The target is a DUF4376 domain-containing protein from Mesorhizobium.

Target sequence: MMDASAIVAVSFQDGSVGRMQLFGGSADEEIQVQVDQNTETWAAIGLKAVSWHRCELTDFPVDHHDFRNAWTVADGKIVVDLEKAREVTRQRLRAERAPVLAEKDIDAFKAMEAGDTAALAVVSAEKQRLRDITQLPAIEAAKTIADLRAVKLGGQQSPATSTPQLSSRRKETPQCA

Starting minibinder: SLDDFNVRKYDSGAVEVIDKDGLFTMYIYKKDNKYYVSYLMRPGGEYSDEEVEELIKEYIKLVN

Folding the sequences together gives this model.
Amino acid sequence: MMDASAIVAVSFQDGSVGRMQLFGGSADEEIQVQVDQNTETWAAIGLKAVSWHRCELTDFPVDHHDFRNAWTVADGKIVVDLEKAREVTRQRLRAERAPVLAEKDIDAFKAMEAGDTAALAVVSAEKQRLRDITQLPAIEAAKTIADLRAVKLGGQQSPATSTPQLSSRRKETPQCA
Amino acid sequence: SLDDFNVRKYDSGAVEVIDKDGLFTMYIYKKDNKYYVSYLMRPGGEYSDEEVEELIKEYIKLVN
Repeated sequence: MMDASAIVAVSFQDGSVGRMQLFGGSADEEIQVQVDQNTETWAAIGLKAVSWHRCELTDFPVDHHDFRNAWTVADGKIVVDLEKAREVTRQRLRAERAPVLAEKDIDAFKAMEAGDTAALAVVSAEKQRLRDITQLPAIEAAKTIADLRAVKLGGQQSPATSTPQLSSRRKETPQCA
Repeated sequence: SLDDFNVRKYDSGAVEVIDKDGLFTMYIYKKDNKYYVSYLMRPGGEYSDEEVEELIKEYIKLVN
């Protein structure tokens, strides 16, 4: 495992933050050289560094690497912006649902070929739930990163098929006619 | 995987490694017989420290 000689938070014009790690050099001039050398690369993806500051790995949110897209600087510390973290969660759910929606397309086709109206209704409801997954109230209600991690693609099922109460042990006597 | 990166070599002998989405950038060069590496992991880049170390080991070989 290599130990970094410097750890730097690079702030970009869109308010996002990147973690830069250097090996072999730690002087301010070396950090600036590295930032300058990345100018064209970052410009190609729409980013411009506006500042940087030295930090330690412990200045970054521990165990929140899955929310790096939501990092920002607040009071000299790198923190997770909760509203950006909601968007990270929505993007995760969009990526997760894509293969599941593809499987449901196949299931819908099979139900239509079989004329199975009940199966088609279940699949259609599930597809709609998945299309609406990024509108789950739990995303807006979340107050922590742990709340957002708990939002799962399969956290809601299609509405259960109602079972009519058909226990007709009553009797049984209607007769024909 | 190492196949997911675009690699460019500069006239200086330095090597640049960028993932396909531009969320990870790494720059390796040699000065005074010492190697210097920097990388930046933008939000959305999800490379572990081990994956980064593998990238360094692989691409430092190209540096002049």

Every structure and binding outcome described here comes from computation, and none has been measured.

## Step 1: Y35R

The binder's Tyr35, on its fourth strand, only grazes target Phe23 and Gly24. Replacing it with arginine is predicted to be harmless but no real help, so the starting design remains the parent, the best design so far. Arg35 makes no lasting contact with the target, which suggests that this side chain matters little to the interface.

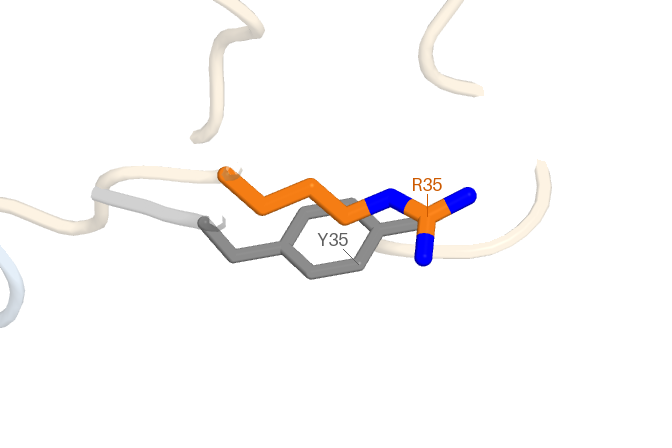
Y35R, with the old side chain in gray and the new one in orange; target residues, blue in these close-ups, are too distant to appear here. In every panel, a dashed line is a polar contact in that particular model; only those that persist from model to model count as bonds in the text.

## Step 2: R42N+E53D

The binder's Arg42 sits in a loop against target Leu47, while its helical Glu53 touches target Met1 and hydrogen-bonds to that residue's backbone. Predicted affinity falls with this pair, and it is dropped. The complex cannot be modelled with confidence. Both replacements are shorter and may fail to reach their partners, but either could be responsible.

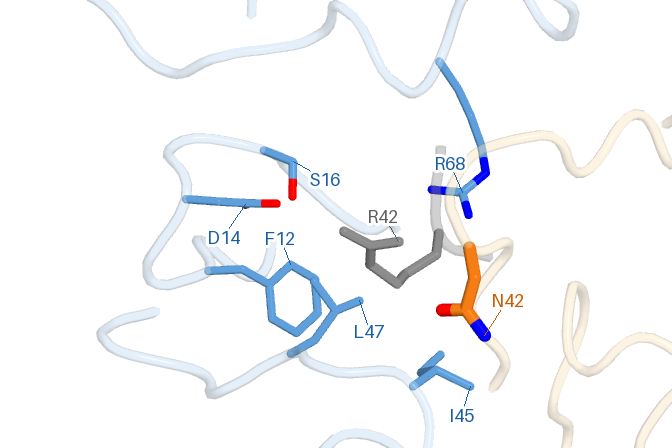
R42N, with target residues including Phe12, Ile45, Leu47 and Arg68.

## Step 3: Y29F+S38L

The binder's Tyr29 hydrogen-bonds to target Glu30. Its Ser38, on the fourth strand, lies against target Leu22 and hydrogen-bonds to Gln34. The double mutant scores far below the parent and is set aside, with no reliable binding arrangement predicted. Each mutation removes a hydroxyl group, and leucine may also crowd the space that serine fits.

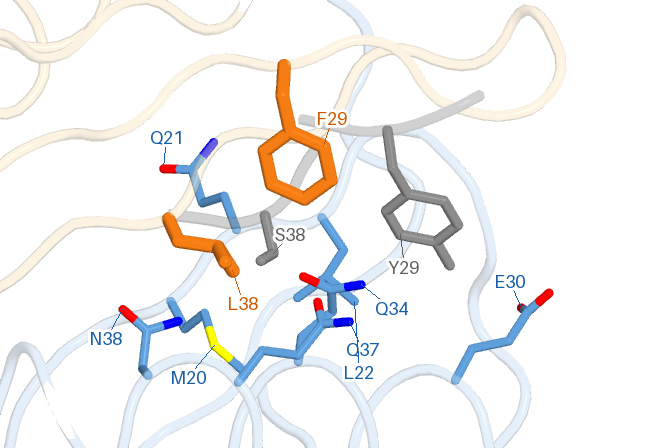
S38L and Y29F, with target residues including Leu22, Glu30, Gln34 and Asn38.

## Step 4: V37R+P43I

The binder's Val37 pairs backbone to backbone with target Phe23 and rests against it. In the following loop, Pro43 touches target Val17, Arg68 and Asn69. This variant is expected to be a weaker binder, so the parent stays. Its placement is uncertain, but a long, charged arginine could disturb the strand pairing, or losing proline could loosen the loop.

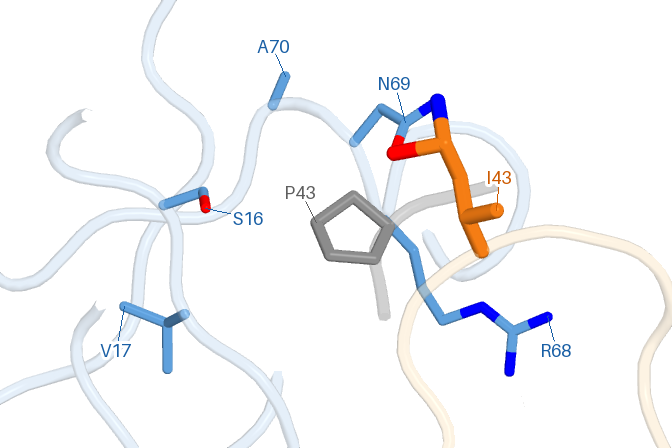
P43I, with target residues including Val17, Arg68 and Asn69.

## Step 5: R42E+E53Y

This step returns to the binder's Arg42 and Glu53, which contact target Leu47 and Met1 respectively. The combination is predicted to be harmful and is not kept. Again there is no trustworthy model of the complex. Together with step 2, it suggests that at least one of the original side chains is useful, without revealing which.

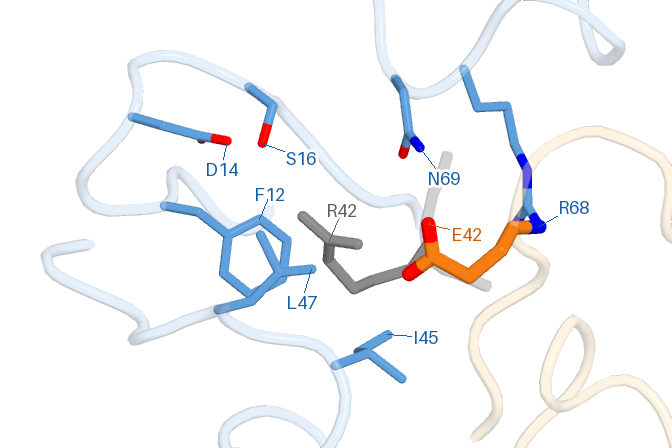
R42E, with target residues including Asp14, Leu47 and Arg68.

## Step 6: Y27R+I56F

The binder's Tyr27, on the third strand, leans on target Gln37, and its helical Ile56 meets target Met2. Predicted binding is stronger, and this variant becomes the parent. Arg27 keeps the contact with Gln37 and adds a hydrogen bond, while Phe56 stays against Met2. An aromatic ring is a plausible partner for methionine's flexible, sulfur-containing side chain, though the gain cannot be assigned to either mutation alone.

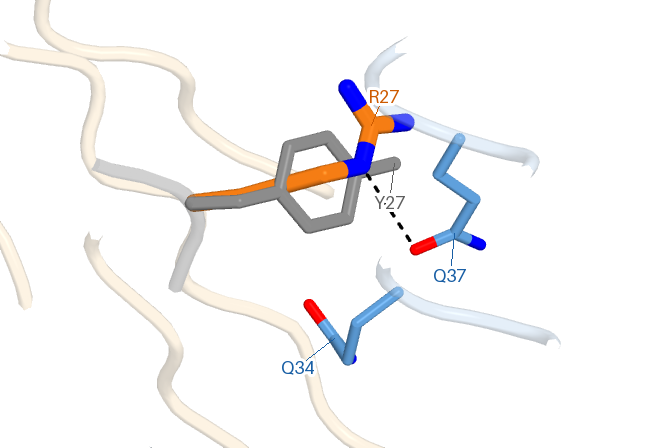
Y27R, with target Gln34 and Gln37.

## Step 7: D21P+R27Y

The binder's Asp21 lies in a loop that just brushes target Ile45, and its Arg27 hydrogen-bonds to target Gln37. Predicted affinity rises sharply, and both mutations carry forward. The restored Tyr27 rests against Gln37 without that hydrogen bond, and Pro21 has no steady partner on the target. The contacts do not explain such a gain. Proline may stiffen the loop, but its effect is not separated from the return of tyrosine.

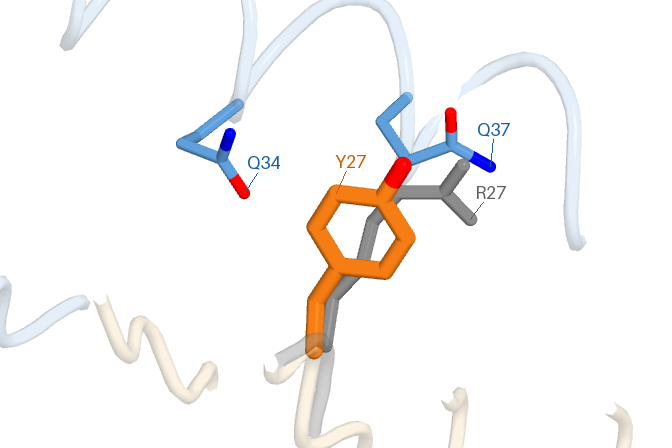
R27Y, with target Gln34 and Gln37.

## Step 8: K34L

In the current parent, the binder's Lys34, on the fourth strand, has only a faint contact with target Gly24. The leucine variant is expected to be a much weaker binder and is discarded. No dependable complex emerges, and so small a contact hardly accounts for the loss. This position may need a polar or positively charged side chain.

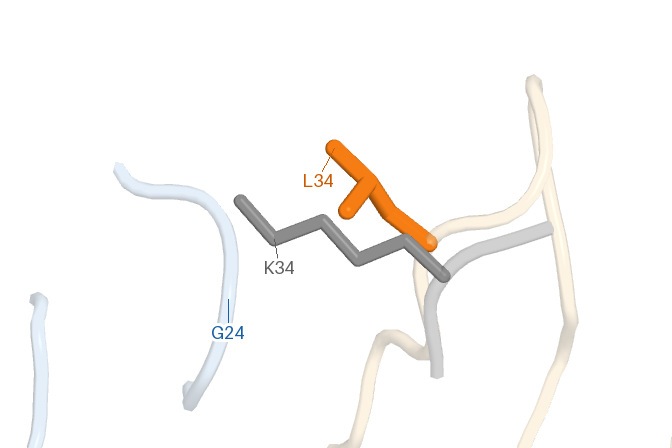
K34L, with target Gly24.

## Step 9: E16D

The binder's Glu16, on the second strand, hydrogen-bonds to Thr41 in a target helix. Shortening it to aspartate is predicted to be helpful, giving a new parent. Asp16 keeps the hydrogen bond and also nestles against Thr41. Nearby, the binder's Arg8 and Tyr10 engage target Glu40, and its Ile18 reaches target Ile45, although its Ser38 loses target Gln34. The shorter side chain probably lets this part of the sheet settle closer to the helix.

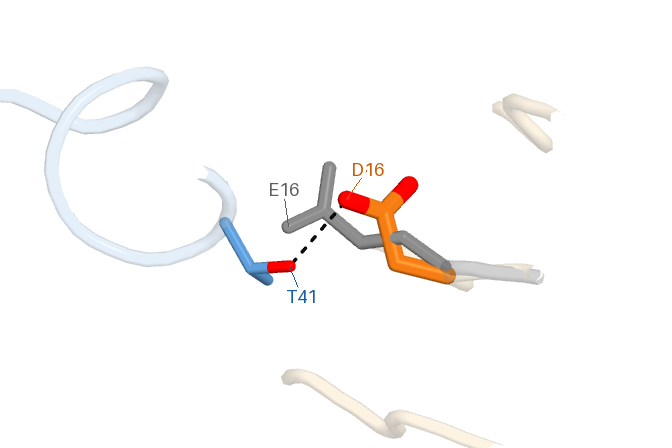
E16D beside target Thr41, with the old binder overlaid on the new pose.

## Step 10: I18M+F56I

The binder's Ile18, on the second strand, touches target Thr41 and Ile45, and its Phe56 sits against target Met2. This pair scores below the parent and is not retained. Met18 holds Ile45 but loses Thr41, Ile56 still meets Met2, and the binder's contacts with target Glu40 disappear. Branched isoleucine may fit the helix better at position 18, or the ring at position 56 may be missed.

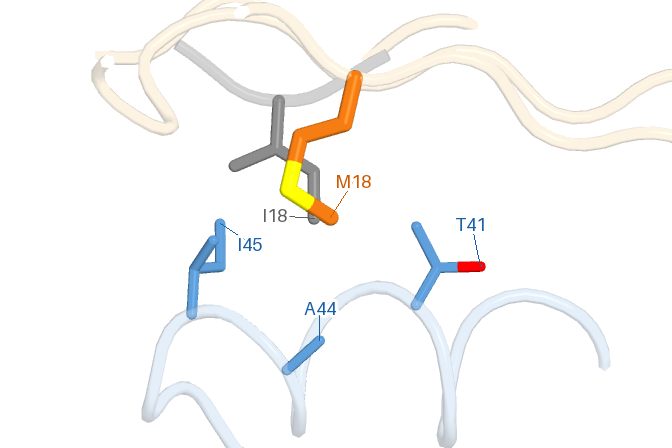
I18M, with target Thr41, Ala44 and Ile45.

## Step 11: R8K+R42Q

The binder's Arg8, on the first strand, hydrogen-bonds to the backbone of target Glu40, and its Arg42 lies along target Leu47. Predicted binding is far weaker, leaving the parent in place. Lys8 finds no stable partner, and Gln42 touches target Ile45 instead. The binder shifts, and its Asp16 loses the hydrogen bond to target Thr41. Arginine's long reach may matter at position 42, though every replacement there has come with a second mutation.

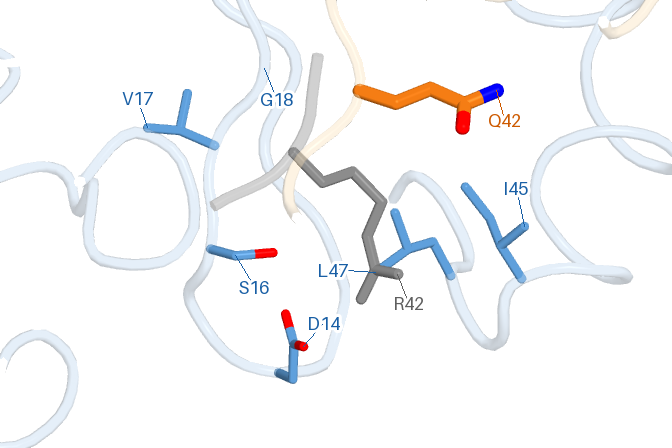
R42Q, with target residues including Val17, Ile45 and Leu47.

## Step 12: Y10L+Y36L

The binder's Tyr10, on the first strand, touches target Glu40 and hydrogen-bonds to Thr41, while its Tyr36, on the fourth, covers target Gly24. The double mutant is expected to be a stronger binder and takes over as parent. Leu36 still covers Gly24, but Leu10 only skims Glu40 and Thr41, and the binder's Arg8 and Tyr27 lose hydrogen bonds to the target. Contacts alone do not explain the improvement, though smaller side chains might let the sheet sit more comfortably.

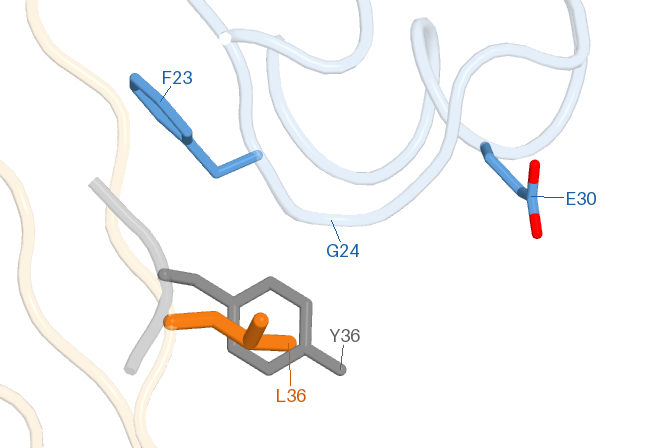
Y36L, with target Phe23, Gly24 and Glu30.

## Step 13: G22N+E46D

The binder's Gly22 and Glu46, both in loops, make glancing contacts with target Ile45 and His65 respectively. Predicted affinity falls steeply, and neither mutation is kept. The backbone of Asn22 hydrogen-bonds to target Trp42, and Asp46 forms a salt bridge with target Arg68. However, the binder moves, and its Asp16 and Ile18 lose target Thr41. The new polar contacts apparently cannot make up for that displacement.

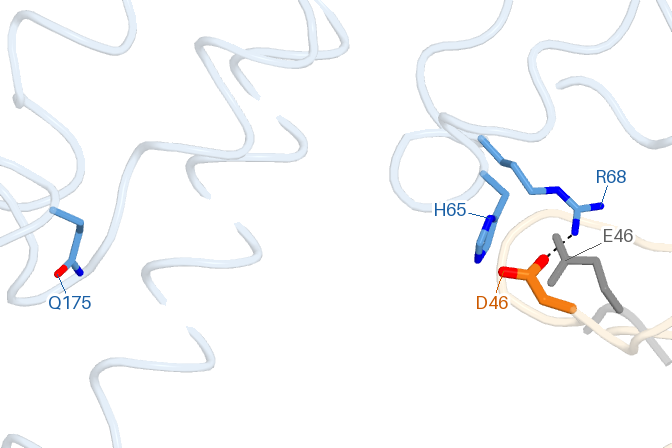
E46D, with target His65, Arg68 and Gln175.

## Step 14: D16F+G22A

The binder's Asp16 is hydrogen-bonded to target Thr41, and its Gly22 lies at the edge of target Ile45. These mutations are predicted to be very harmful, so the parent stands. The binder shifts again, with Phe16 against target Asn38 and Ala22 against Ile45. Phenylalanine cannot supply aspartate's hydrogen bond. Both replacements of Gly22 also accompany a shift, hinting that the loop needs glycine's flexibility, though neither is tested alone.

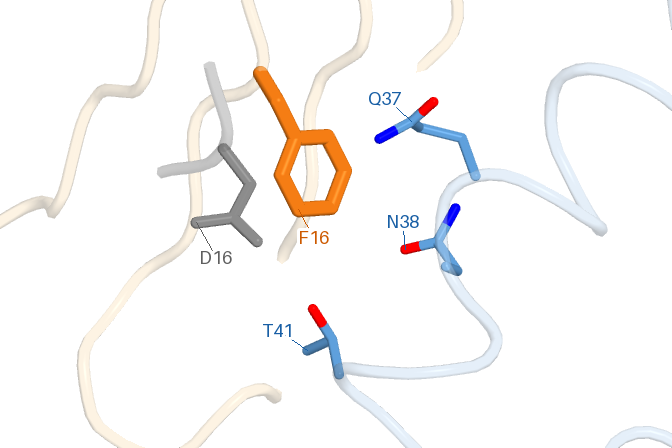
D16F, with target Gln37, Asn38 and Thr41.

## Step 15: Y39A+L40A

On the binder's fourth strand, Tyr39 hydrogen-bonds to target Gln21 and lies across Gln21 and Phe23. Its neighbor Leu40 tucks in among target Val10, Phe12, Gly18, Met20 and Trp42. The alanine variant scores far below the parent and is dropped. Ala39 keeps only the backbone pairing with Gln21, and Ala40 reaches only Met20. Strand pairing seems insufficient without larger side chains to bury this hydrophobic surface.

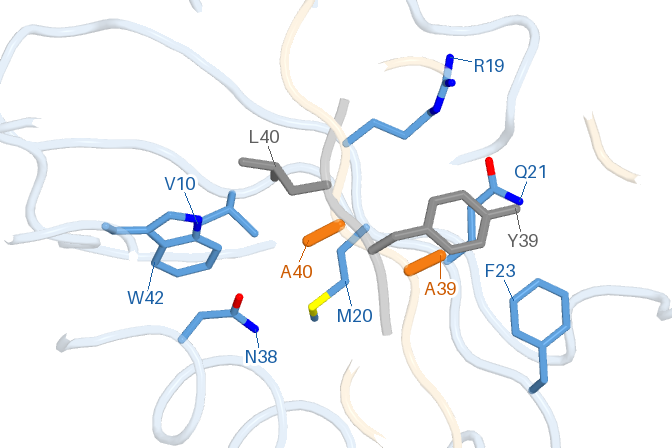
L40A and Y39A, with target residues including Val10, Met20, Gln21, Phe23 and Trp42.

## The final design

The best design is the parent from step 12, which carries Y10L+E16D+D21P+Y36L+I56F relative to the start. It has a confidently modelled interface and is expected to be a much stronger binder than the starting design.

Final sequence: SLDDFNVRKLDSGAVDVIDKPGLFTMYIYKKDNKYLVSYLMRPGGEYSDEEVEELFKEYIKLVN

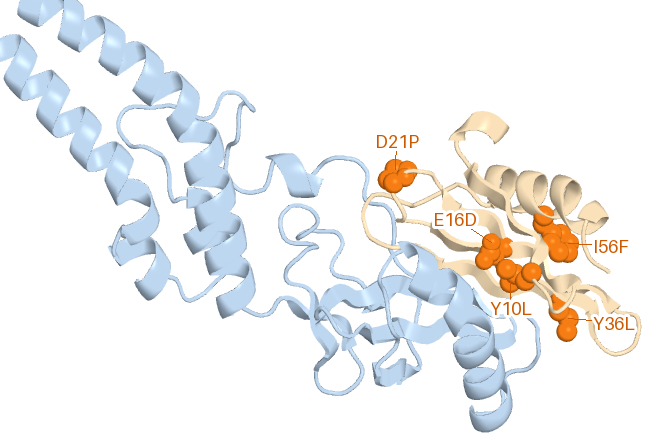
The whole final complex, with the target in pale blue, the binder in pale orange and the side chains that differ from the start as orange spheres.

## What this target wants

The predictions favor a binder that extends the target's sheet, with its Val37, Tyr39 and Met41 pairing backbone to backbone with target Phe23, Gln21 and Arg19. Along that strand, they favor an aromatic residue at position 39 and a substantial hydrophobic one at 40, reaching toward target Phe12, Met20 and Trp42.

Against the target helix, the clearest preference is for a short hydrogen-bond acceptor, the binder's Asp16, at target Thr41. The binder's Ile18, Thr25 and Tyr27 complete that face. With less direct evidence, the predictions also favor the binder's Phe56 at target Met2, leucines at positions 10 and 36, and loops that contain Pro21, Gly22, Arg42 and Pro43.

They argue against leucine at binder position 34, against trimming positions 39 and 40 together, and, more tentatively, against bulk at 16 or 38. An added hydrogen bond or salt bridge appears to be a poor trade if it comes with losing the hold on target Thr41.